# Reshaping a nanobody against a Rarobacter protein

Our starting design is a 120-residue nanobody that sits across helix, loop and strand residues of a Rarobacter polyketide cyclase/dehydrase/lipid transport protein. All structures and binding effects here are computed, not measured.

Target sequence: MAKFDQIETGLEPLAARDAIHDYLWGQGWTVTQNGPWEADVERGSLGATALLGPFAGAGKHHVKFRMQVFATPGGVAAVRFQRFTGGDIGNKGAGRAAEIFAETVTEIAKQFGA

Starting nanobody: EVQLVESGGGLVQAGGSLRLSCAASGFTISDLEGTWYRQAPGKEREWVAAILEGDRTLYADSVKGRFTISRDNSKNTVYLQMNSLKPEDTAVYYCNVGPYGFIPGAEEYWGQGTQVTVSS

Predicted structure:
């Protein structure tokens, strides 16, 4: 079972979705919507990550995760984040990709978390 | 009895238009989220558009500017106006209705689908 990080926001679902998408866009991520409440978020290159490892710039490390926006009983959104790890085996930059993911979720929690 | 019935599909030449309807019976759609998906043979189901509480709308990038989702609460129906159709829009189109902020595919109402075929 894959692990995920979840935050509770103080925002209604559409507002949370839009604010977090806009933040991610401003940080250089590609956001691909799979539905009104689910998006895949991606940046960097597997080739650069594998070849350069810790010497690749932060924006060059391949990081991909899924975000899902849920309505809670109180009318505010919770957001779940789950990193895709399928490319980690044998990848020199896999540890840095995991760090970038964790840093990104932490910053989202600081800005949009209740 | 709860039902969603899609209609309005058909064969159309590229550049043409169709209007799909998704009529609900047995429940009221006015405060629910209406969503259209499509699935072509051999492909995964693809999100197309959603209409939310307060009639706010969202669109997949592939259909922005060409498709318009709407609803008429007096007819308990969600619509998808499809303009400037392309062969790649060929698919079975499904409507889905569920709670606001809900992840599609769980505890939702689905129709049987309506075929749209766009010839070049």
């Amino acid at each position: 079972m894959a692990k995920f990080d979840q935050i509770e926001t103080g925002l209604e679902p559409l507002a949370a979705r839009d604010a977090i998408h806009d933040y991610l866009w401003g940080q250089g991520w590609t956001v691909t919507q799979n539905g009104p409440w689910e998006a895949d978020v991606e940046r960097g290159s597997l080739g650069a990550t594998a070849l350069l490892g810790p010497f690749a710039g932060a924006g060059k490390h391949h990081v991909k995760f899924r975000m899902q926006v849920f309505a809670t009983p109180g009318g505010v959104a919770a957001v779940r984040f789950q990193r895709f790890t399928g490319g980690d085996i044998g990848n020199k930059g896999a540890g840095r990709a995991a760090e970038i993911f964790a840093e990104t979720v932490t910053e989202i929690a600081k800005q949009f978390g209740a | 009895e709860v039902q969603l019935v899609e209609s309005g599909g058909g064969l159309v030449q590229a550049g043409g238009s169709l209007r799909l309807s998704c009529a609900a019976s047995g429940f009221t759609i006015s405060d629910l989220e209406g969503t259209w998906y499509r699935q072509a043979p051999g492909k995964e189901r693809e999100w197309v558009a959603a209409i939310l509480e307060g009639d706010r709308t969202l669109y997949a990038d592939s259909v922005k500017g060409r498709f318009t989702i709407s609803r008429d609460n007096s007819k308990n129906t969600v619509y998808l106006q499809m303009n400037s159709l392309k062969p790649e829009d060929t698919a079975v189109y499904y409507c889905n209705v569920g709670p606001y902020g809900f992840i599609p595919g769980a505890e939702e109402y689905w129709g049987q689908g309506t075929q749209v075929t766009v010839s070049s």

Numbering runs sequentially along each chain, with no antibody scheme. The target's Trp37 touches binder Glu33 in CDR1, Leu52 in CDR2 and Tyr100 in CDR3. Next door, target Pro36 lies against binder Trp47, Ala50 and Leu58, while binder Arg56 forms a salt bridge with target Glu12. Each step makes replacements in the current lead, the best nanobody so far.

## Step 1: Gly101Asp and Ile103Leu

What do Gly101Asp and Ile103Leu do to binding?

Result: They severely impair predicted binding, so the starting design stays.

Binder Gly101 grazes target Trp37, Val69 and Ala71, and binder Ile103 grazes target Phe70. The variant cannot be placed reliably. Aspartate may crowd the site or restrict a backbone shape that glycine allows, though either replacement could be responsible.

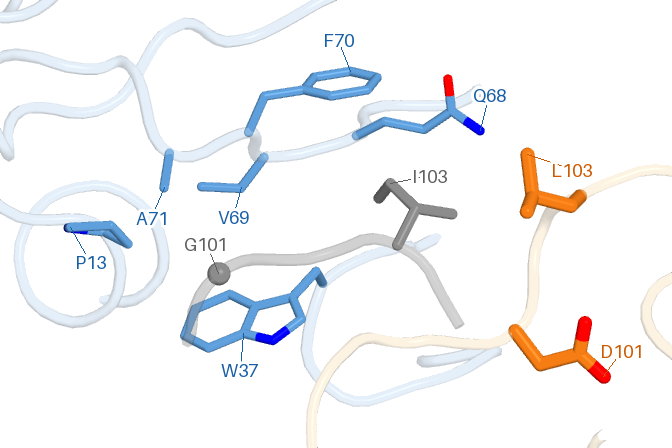
Gly101Asp and Ile103Leu are overlaid on the earlier pose near target Trp37 and Phe70, with old side chains gray, new ones orange and target residues blue. Here and below, any dashes link polar atoms that lie close in one sampled model; the text goes by what most predictions agree on, which may be fewer bonds.

## Step 2: Glu33Leu and Leu52Val

Do Glu33Leu and Leu52Val make a stronger binder or a weaker one?

Result: A weaker one, by prediction, and neither is kept.

Binder Glu33 hydrogen-bonds to target Trp37, and binder Leu52 rests on target Leu14 and Trp37. Leucine's side chain cannot make that bond, and valine has less reach. Both could matter, but no dependable pose emerges to check.

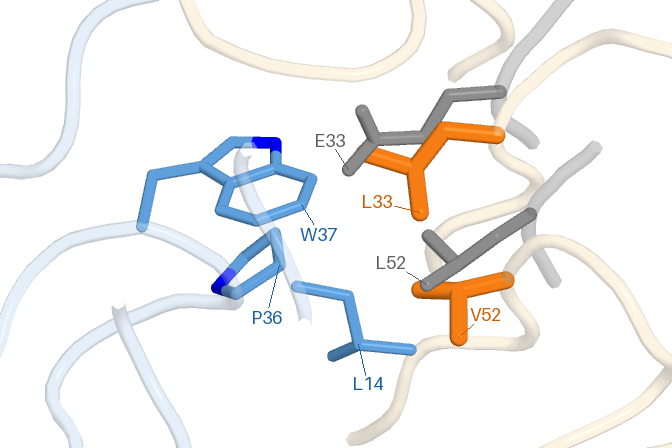
Glu33Leu and Leu52Val appear beside target Leu14, Pro36 and Trp37.

## Step 3: Thr35Arg and Ile103Val

How do Thr35Arg and Ile103Val affect the bound state?

Result: Its computed stability is about the same, and the current lead stands.

Binder position 35 only brushes target Pro36 with either side chain, and position 103 gives up a faint touch on target Phe70. Little contact is at stake, which may explain the tie.

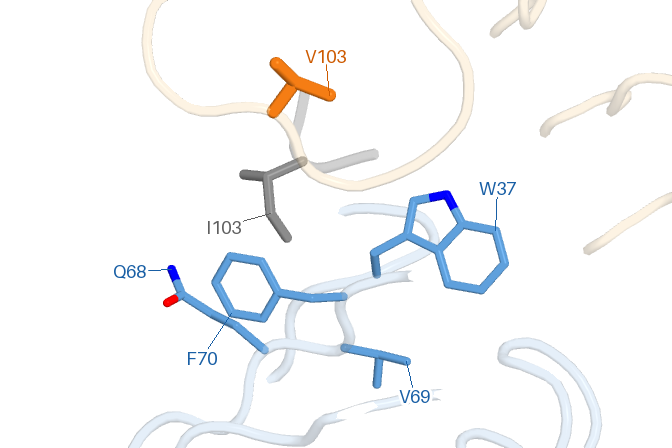
Ile103Val is shown with target Trp37, Gln68, Val69 and Phe70.

## Step 4: Leu58Ile and Ile103Val

If built, would a variant with Leu58Ile and Ile103Val beat the current lead?

Result: Most likely yes, the prediction says. Both carry forward.

Binder Ile58 keeps leucine's contacts with target Arg17 and Pro36 but loses Leu14, while binder Val103 makes no lasting contact. Binder Thr35 now settles against target Pro36, and binder Trp47 leaves target Asn34. Isoleucine branches closer to the backbone, which may adjust the fit, although it is never tested alone.

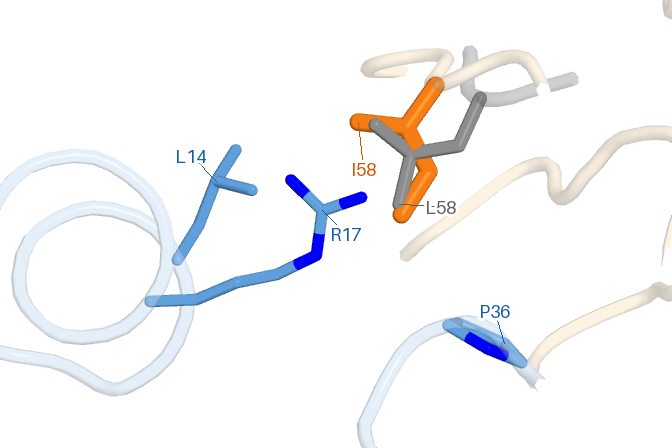
Leu58Ile appears with target Leu14, Arg17 and Pro36.

## Step 5: Ile58Arg and Gly101Ser

Is Ile58Arg with Gly101Ser beneficial, detrimental or neutral?

Result: Strongly detrimental in the model, so both are dropped.

No trustworthy pose emerges. Arginine would put positive charge where binder Ile58 meets the target's positive Arg17, and serine adds a side chain where glycine skims target Trp37. Repulsion and crowding are both plausible.

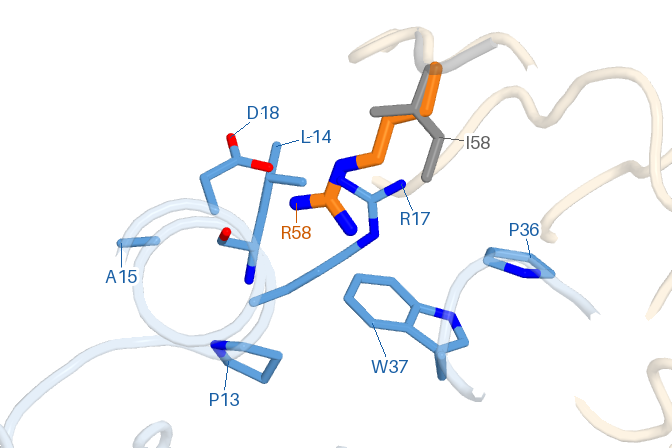
Ile58Arg is overlaid on the earlier pose near target Leu14, Arg17 and Pro36.

## Step 6: Tyr100Phe and Phe102Leu

What happens to binding with Tyr100Phe and Phe102Leu?

Result: Predicted binding is impaired, and the current lead stays.

Lacking the hydroxyl, binder Phe100 still touches target Pro13 and Trp37 but loses hydrogen bonds to Glu12 and the Leu14 backbone. Binder Leu102 keeps phenylalanine's contacts with target Gln68, Val69 and Phe70, adding Trp37 and a backbone hydrogen bond to Ala71. Binder Ile58 also loses target Arg17. Here the losses seem to outweigh the gains.

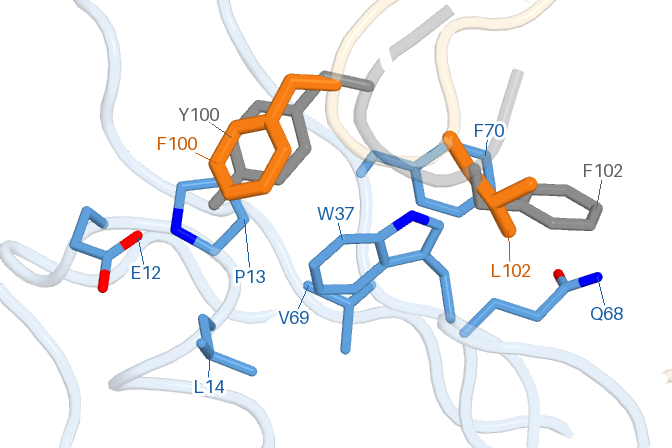
Tyr100Phe and Phe102Leu are shown with target Glu12, Leu14, Trp37 and Phe70.

## Step 7: Tyr100Met and Phe102Trp

Which describes the variant with Tyr100Met and Phe102Trp, stronger or weaker?

Result: Far weaker, as computed, and it is set aside.

Binder Met100 loses tyrosine's hydrogen bonds and reaches target Val69, Phe70 and Ala71. Binder Trp102 holds no stable contact, forfeiting the backbone bond to target Val69, and binder Pro104 leaves target Phe70. Tryptophan may be too bulky to lie along this strand.

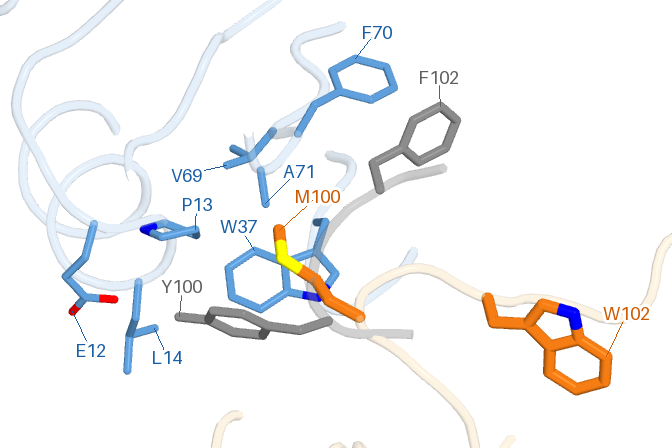
Tyr100Met and Phe102Trp appear with target Pro13, Trp37, Val69 and Phe70.

## Step 8: Glu33Met and Tyr100Phe

How does the bound state respond to Glu33Met and Tyr100Phe?

Result: It is greatly destabilised in the model. Neither is kept.

The pair removes the groups that hydrogen-bond to target Trp37, Glu12 and Leu14. Losing them together may be too costly, but the variant's placement is too uncertain to tell.

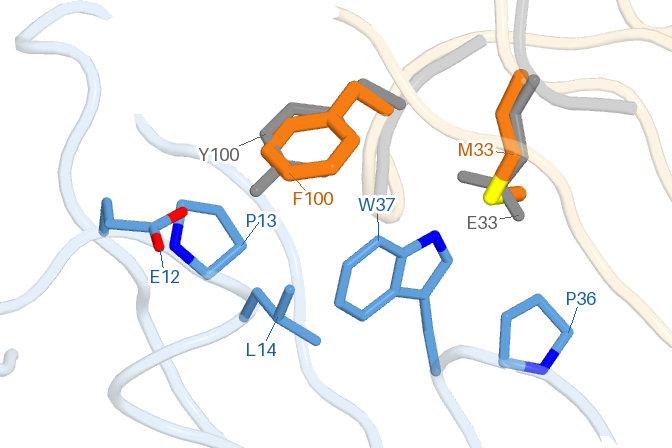
Glu33Met and Tyr100Phe are drawn near target Glu12, Leu14 and Trp37.

## Step 9: Tyr100Val and Phe102Ile

Would a nanobody with Tyr100Val and Phe102Ile outbind the current lead?

Result: It is expected to, and both carry forward.

Binder Val100 retains only its contact with target Trp37, so tyrosine's hydrogen bonds are dispensable here. Binder Ile102 packs against target Trp37, Gln68, Val69 and Phe70, with backbone bonds to Val69 and now Ala71. Binder Ile58 trades target Pro36 for Leu14.

Binder Leu102 makes the same backbone bonds in step 6, so these alone cannot explain the gain. Valine and isoleucine are both beta-branched and favor extended backbones, which may help CDR3 pair with the target strand.

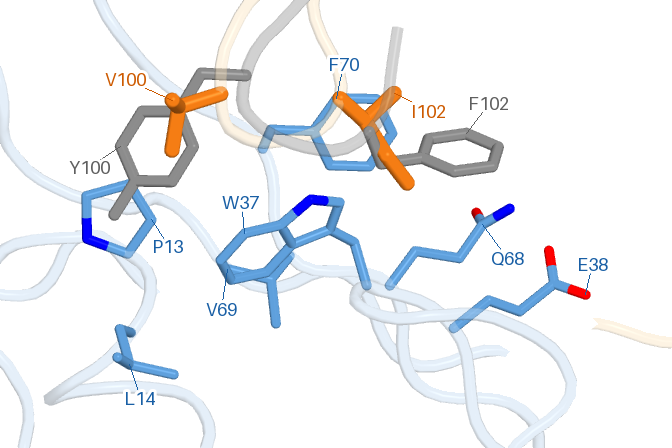
Tyr100Val and Phe102Ile appear with target Trp37, Gln68, Val69 and Phe70.

## Step 10: Glu33Gln and Tyr59Asp

Which label fits Glu33Gln with Tyr59Asp: beneficial, detrimental or neutral?

Result: Beneficial, by prediction. Both join the current lead.

Binder Gln33 preserves the hydrogen bond and packing with target Trp37, without glutamate's charge. Binder position 59 still only grazes the target's own Gln33. Binder Ile58 regains target Pro36, and binder Val100 gains target Pro13. A neutral amide may be easier to bury beside tryptophan, but the credit belongs to the pair.

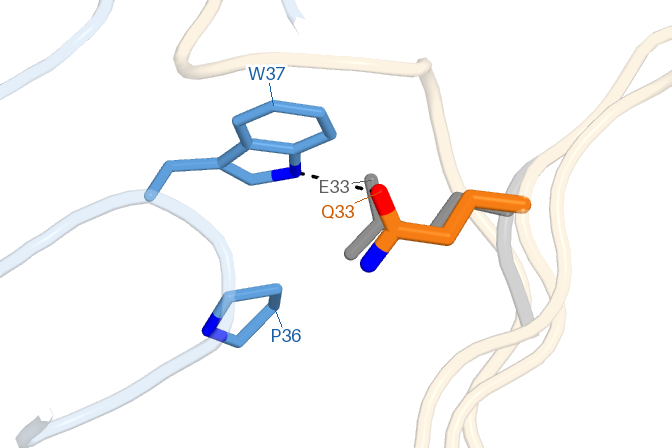
Glu33Gln is shown beside target Pro36 and Trp37.

## Step 11: Gln33Asn and Ala50Asp

What do Gln33Asn and Ala50Asp do to binding?

Result: They sharply impair modelled binding and are discarded.

The variant finds no convincing pose. Asparagine may be too short to bond to target Trp37, while aspartate brings charge where alanine meets the target's nonpolar Pro36.

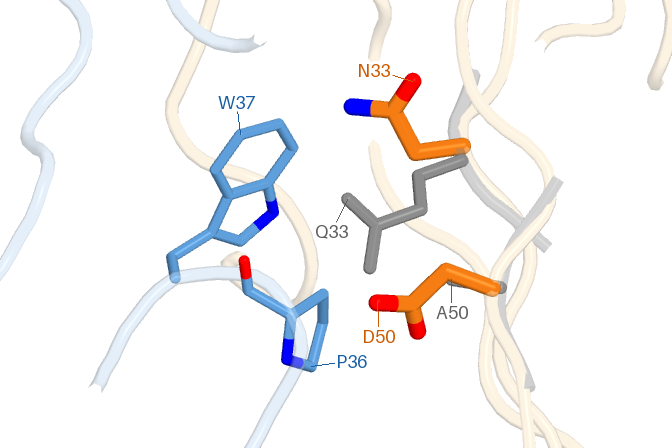
Gln33Asn and Ala50Asp are overlaid on the earlier pose beside target Pro36 and Trp37.

## Step 12: Gln33Met and Ile102Ser

Is the binder stronger or weaker with Gln33Met and Ile102Ser?

Result: Much weaker in the prediction, so the current lead holds.

Binder Met33 touches target Pro36 and Trp37 without glutamine's hydrogen bond. Binder Ser102 keeps both backbone bonds and adds another hydrogen bond to target Val69, yet packs only against Phe70. Binder Ile58 also loses a contact with target Trp37. Strand pairing alone appears insufficient.

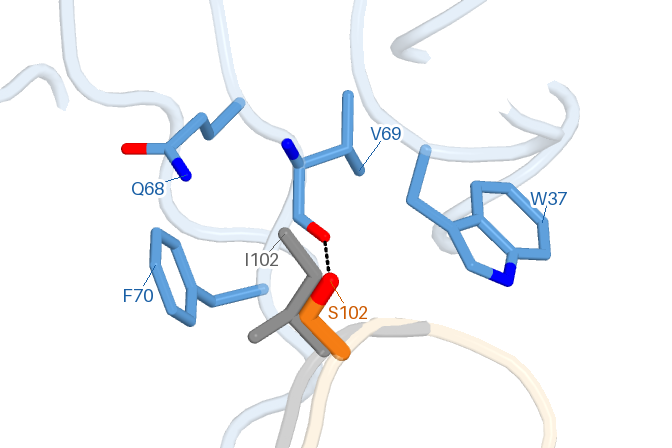
Ile102Ser appears with target Trp37, Gln68, Val69 and Phe70.

## Step 13: Ile58Gln and Gly101Tyr

What is the impact of Ile58Gln and Gly101Tyr on the bound state?

Result: It is heavily destabilised, as computed. Both are dropped.

Glutamine puts a polar group where binder Ile58 nestles among target Leu14, Arg17, Pro36 and Trp37, and tyrosine needs far more room than glycine. Without a reliable pose, either remains a possible cause.

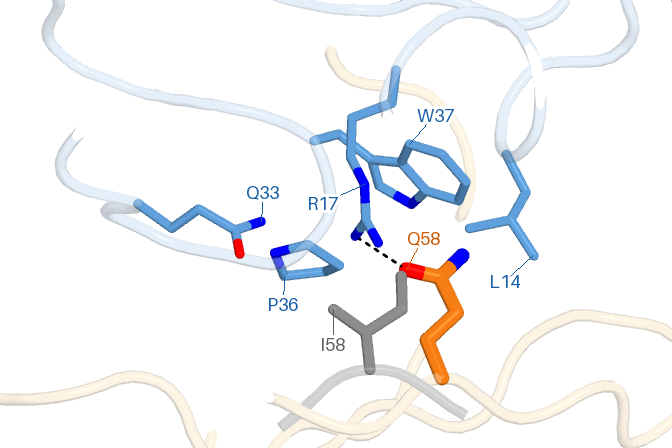
Ile58Gln is drawn with target Leu14, Arg17, Pro36 and Trp37.

## Step 14: Arg56Val and Ile58Asp

Would a variant with Arg56Val and Ile58Asp beat the current lead?

Result: Probably not. It is predicted to fall short and is not kept.

Binder Asp58 gains a salt bridge to target Arg17 but gives up isoleucine's packing. Binder Val56 keeps target Leu14 but loses the Glu12 salt bridge. Binder Leu52 and Val100 also let go of target Leu14 and Pro13, respectively. The new charge pair apparently cannot repay these losses.

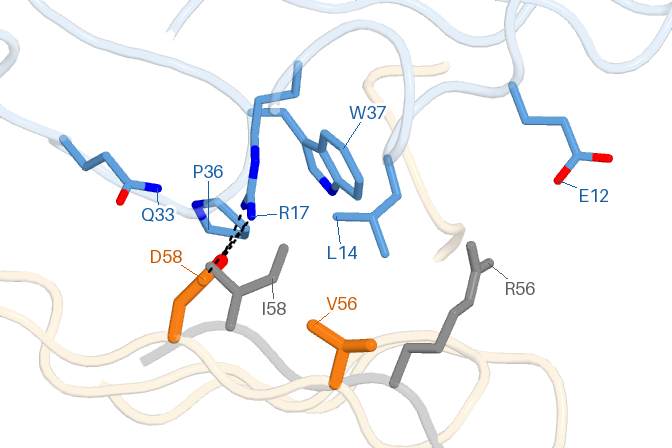
Arg56Val and Ile58Asp appear with target Glu12, Leu14 and Arg17.

## Step 15: Arg56Tyr and Gly101Arg

Would you call Arg56Tyr with Gly101Arg beneficial, detrimental or neutral?

Result: Highly detrimental to predicted binding. Neither carries forward.

Tyrosine cannot form the salt bridge to target Glu12, and arginine may not fit glycine's place beside target Trp37, Val69 and Ala71. The pose is too uncertain to confirm either idea.

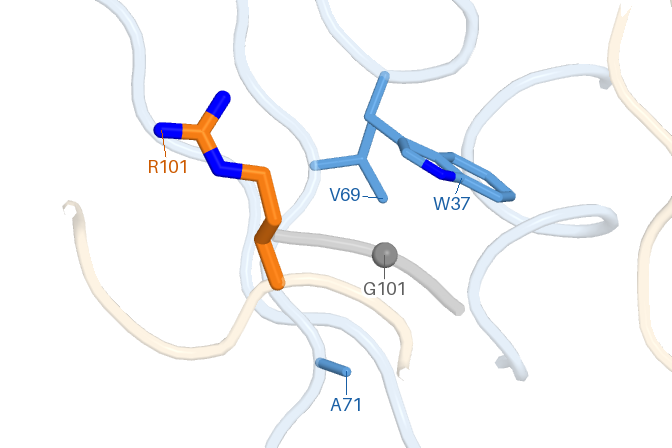
Gly101Arg is overlaid on the earlier pose near target Trp37, Val69 and Ala71.

## Step 16: Gln33Phe and Ile102Met

How do Gln33Phe and Ile102Met change binding?

Result: They greatly impair computed binding, and the current lead remains.

No credible pose is found. Phenylalanine lacks the amide that bonds to target Trp37, and flexible methionine may fit the target strand less snugly than isoleucine.

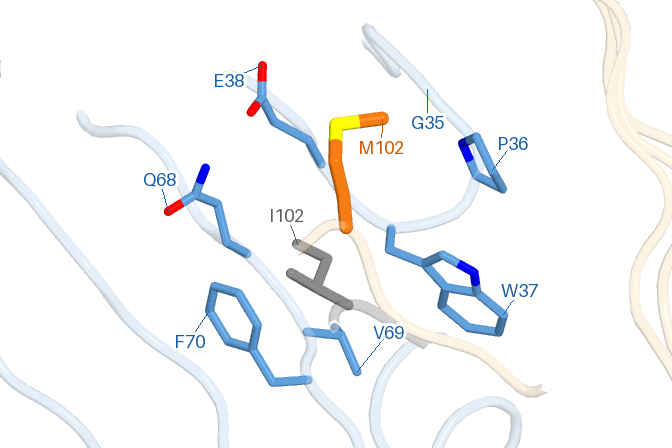
Ile102Met is shown with target Trp37, Gln68, Val69 and Phe70.

## What does this target want from a binder?

The best design, from step 10, carries Glu33Gln, Leu58Ile, Tyr59Asp, Tyr100Val, Phe102Ile and Ile103Val. It is predicted to bind far better than the start, with a confidently modelled interface.

Final nanobody: EVQLVESGGGLVQAGGSLRLSCAASGFTISDLQGTWYRQAPGKEREWVAAILEGDRTIDADSVKGRFTISRDNSKNTVYLQMNSLKPEDTAVYYCNVGPVGIVPGAEEYWGQGTQVTVSS

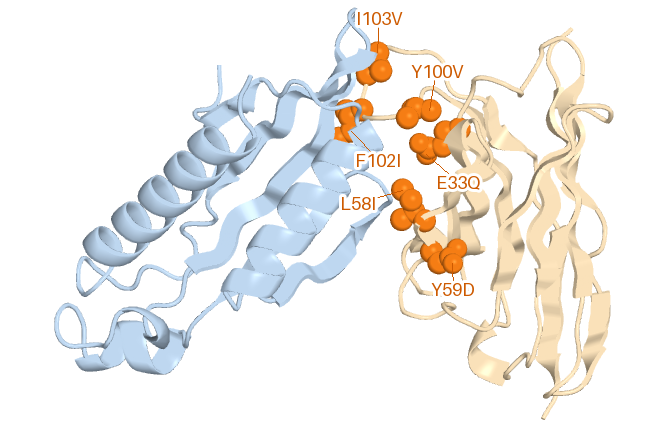
The final complex shows the target in pale blue, the binder in pale orange and side chains changed from the start as orange spheres.

The predictions favor surrounding target Trp37 with aliphatic side chains, namely binder Leu52, Ile58, Val100 and Ile102, plus a hydrogen-bonding glutamine at binder position 33. Ile102 also pairs its backbone with target Val69 and Ala71. Around this core, binder Trp47 and Ala50 cover target Pro36, binder Pro104 meets target Phe70, and binder Arg56 supplies positive charge for target Glu12.

Because replacements come in pairs, the warnings are inferences. In the binder, the predictions argue against replacing Gly101, putting nonpolar or shorter side chains at 33, adding charge or polarity at 50 or 58, giving up Arg56, and choosing a very bulky or small polar residue at 102.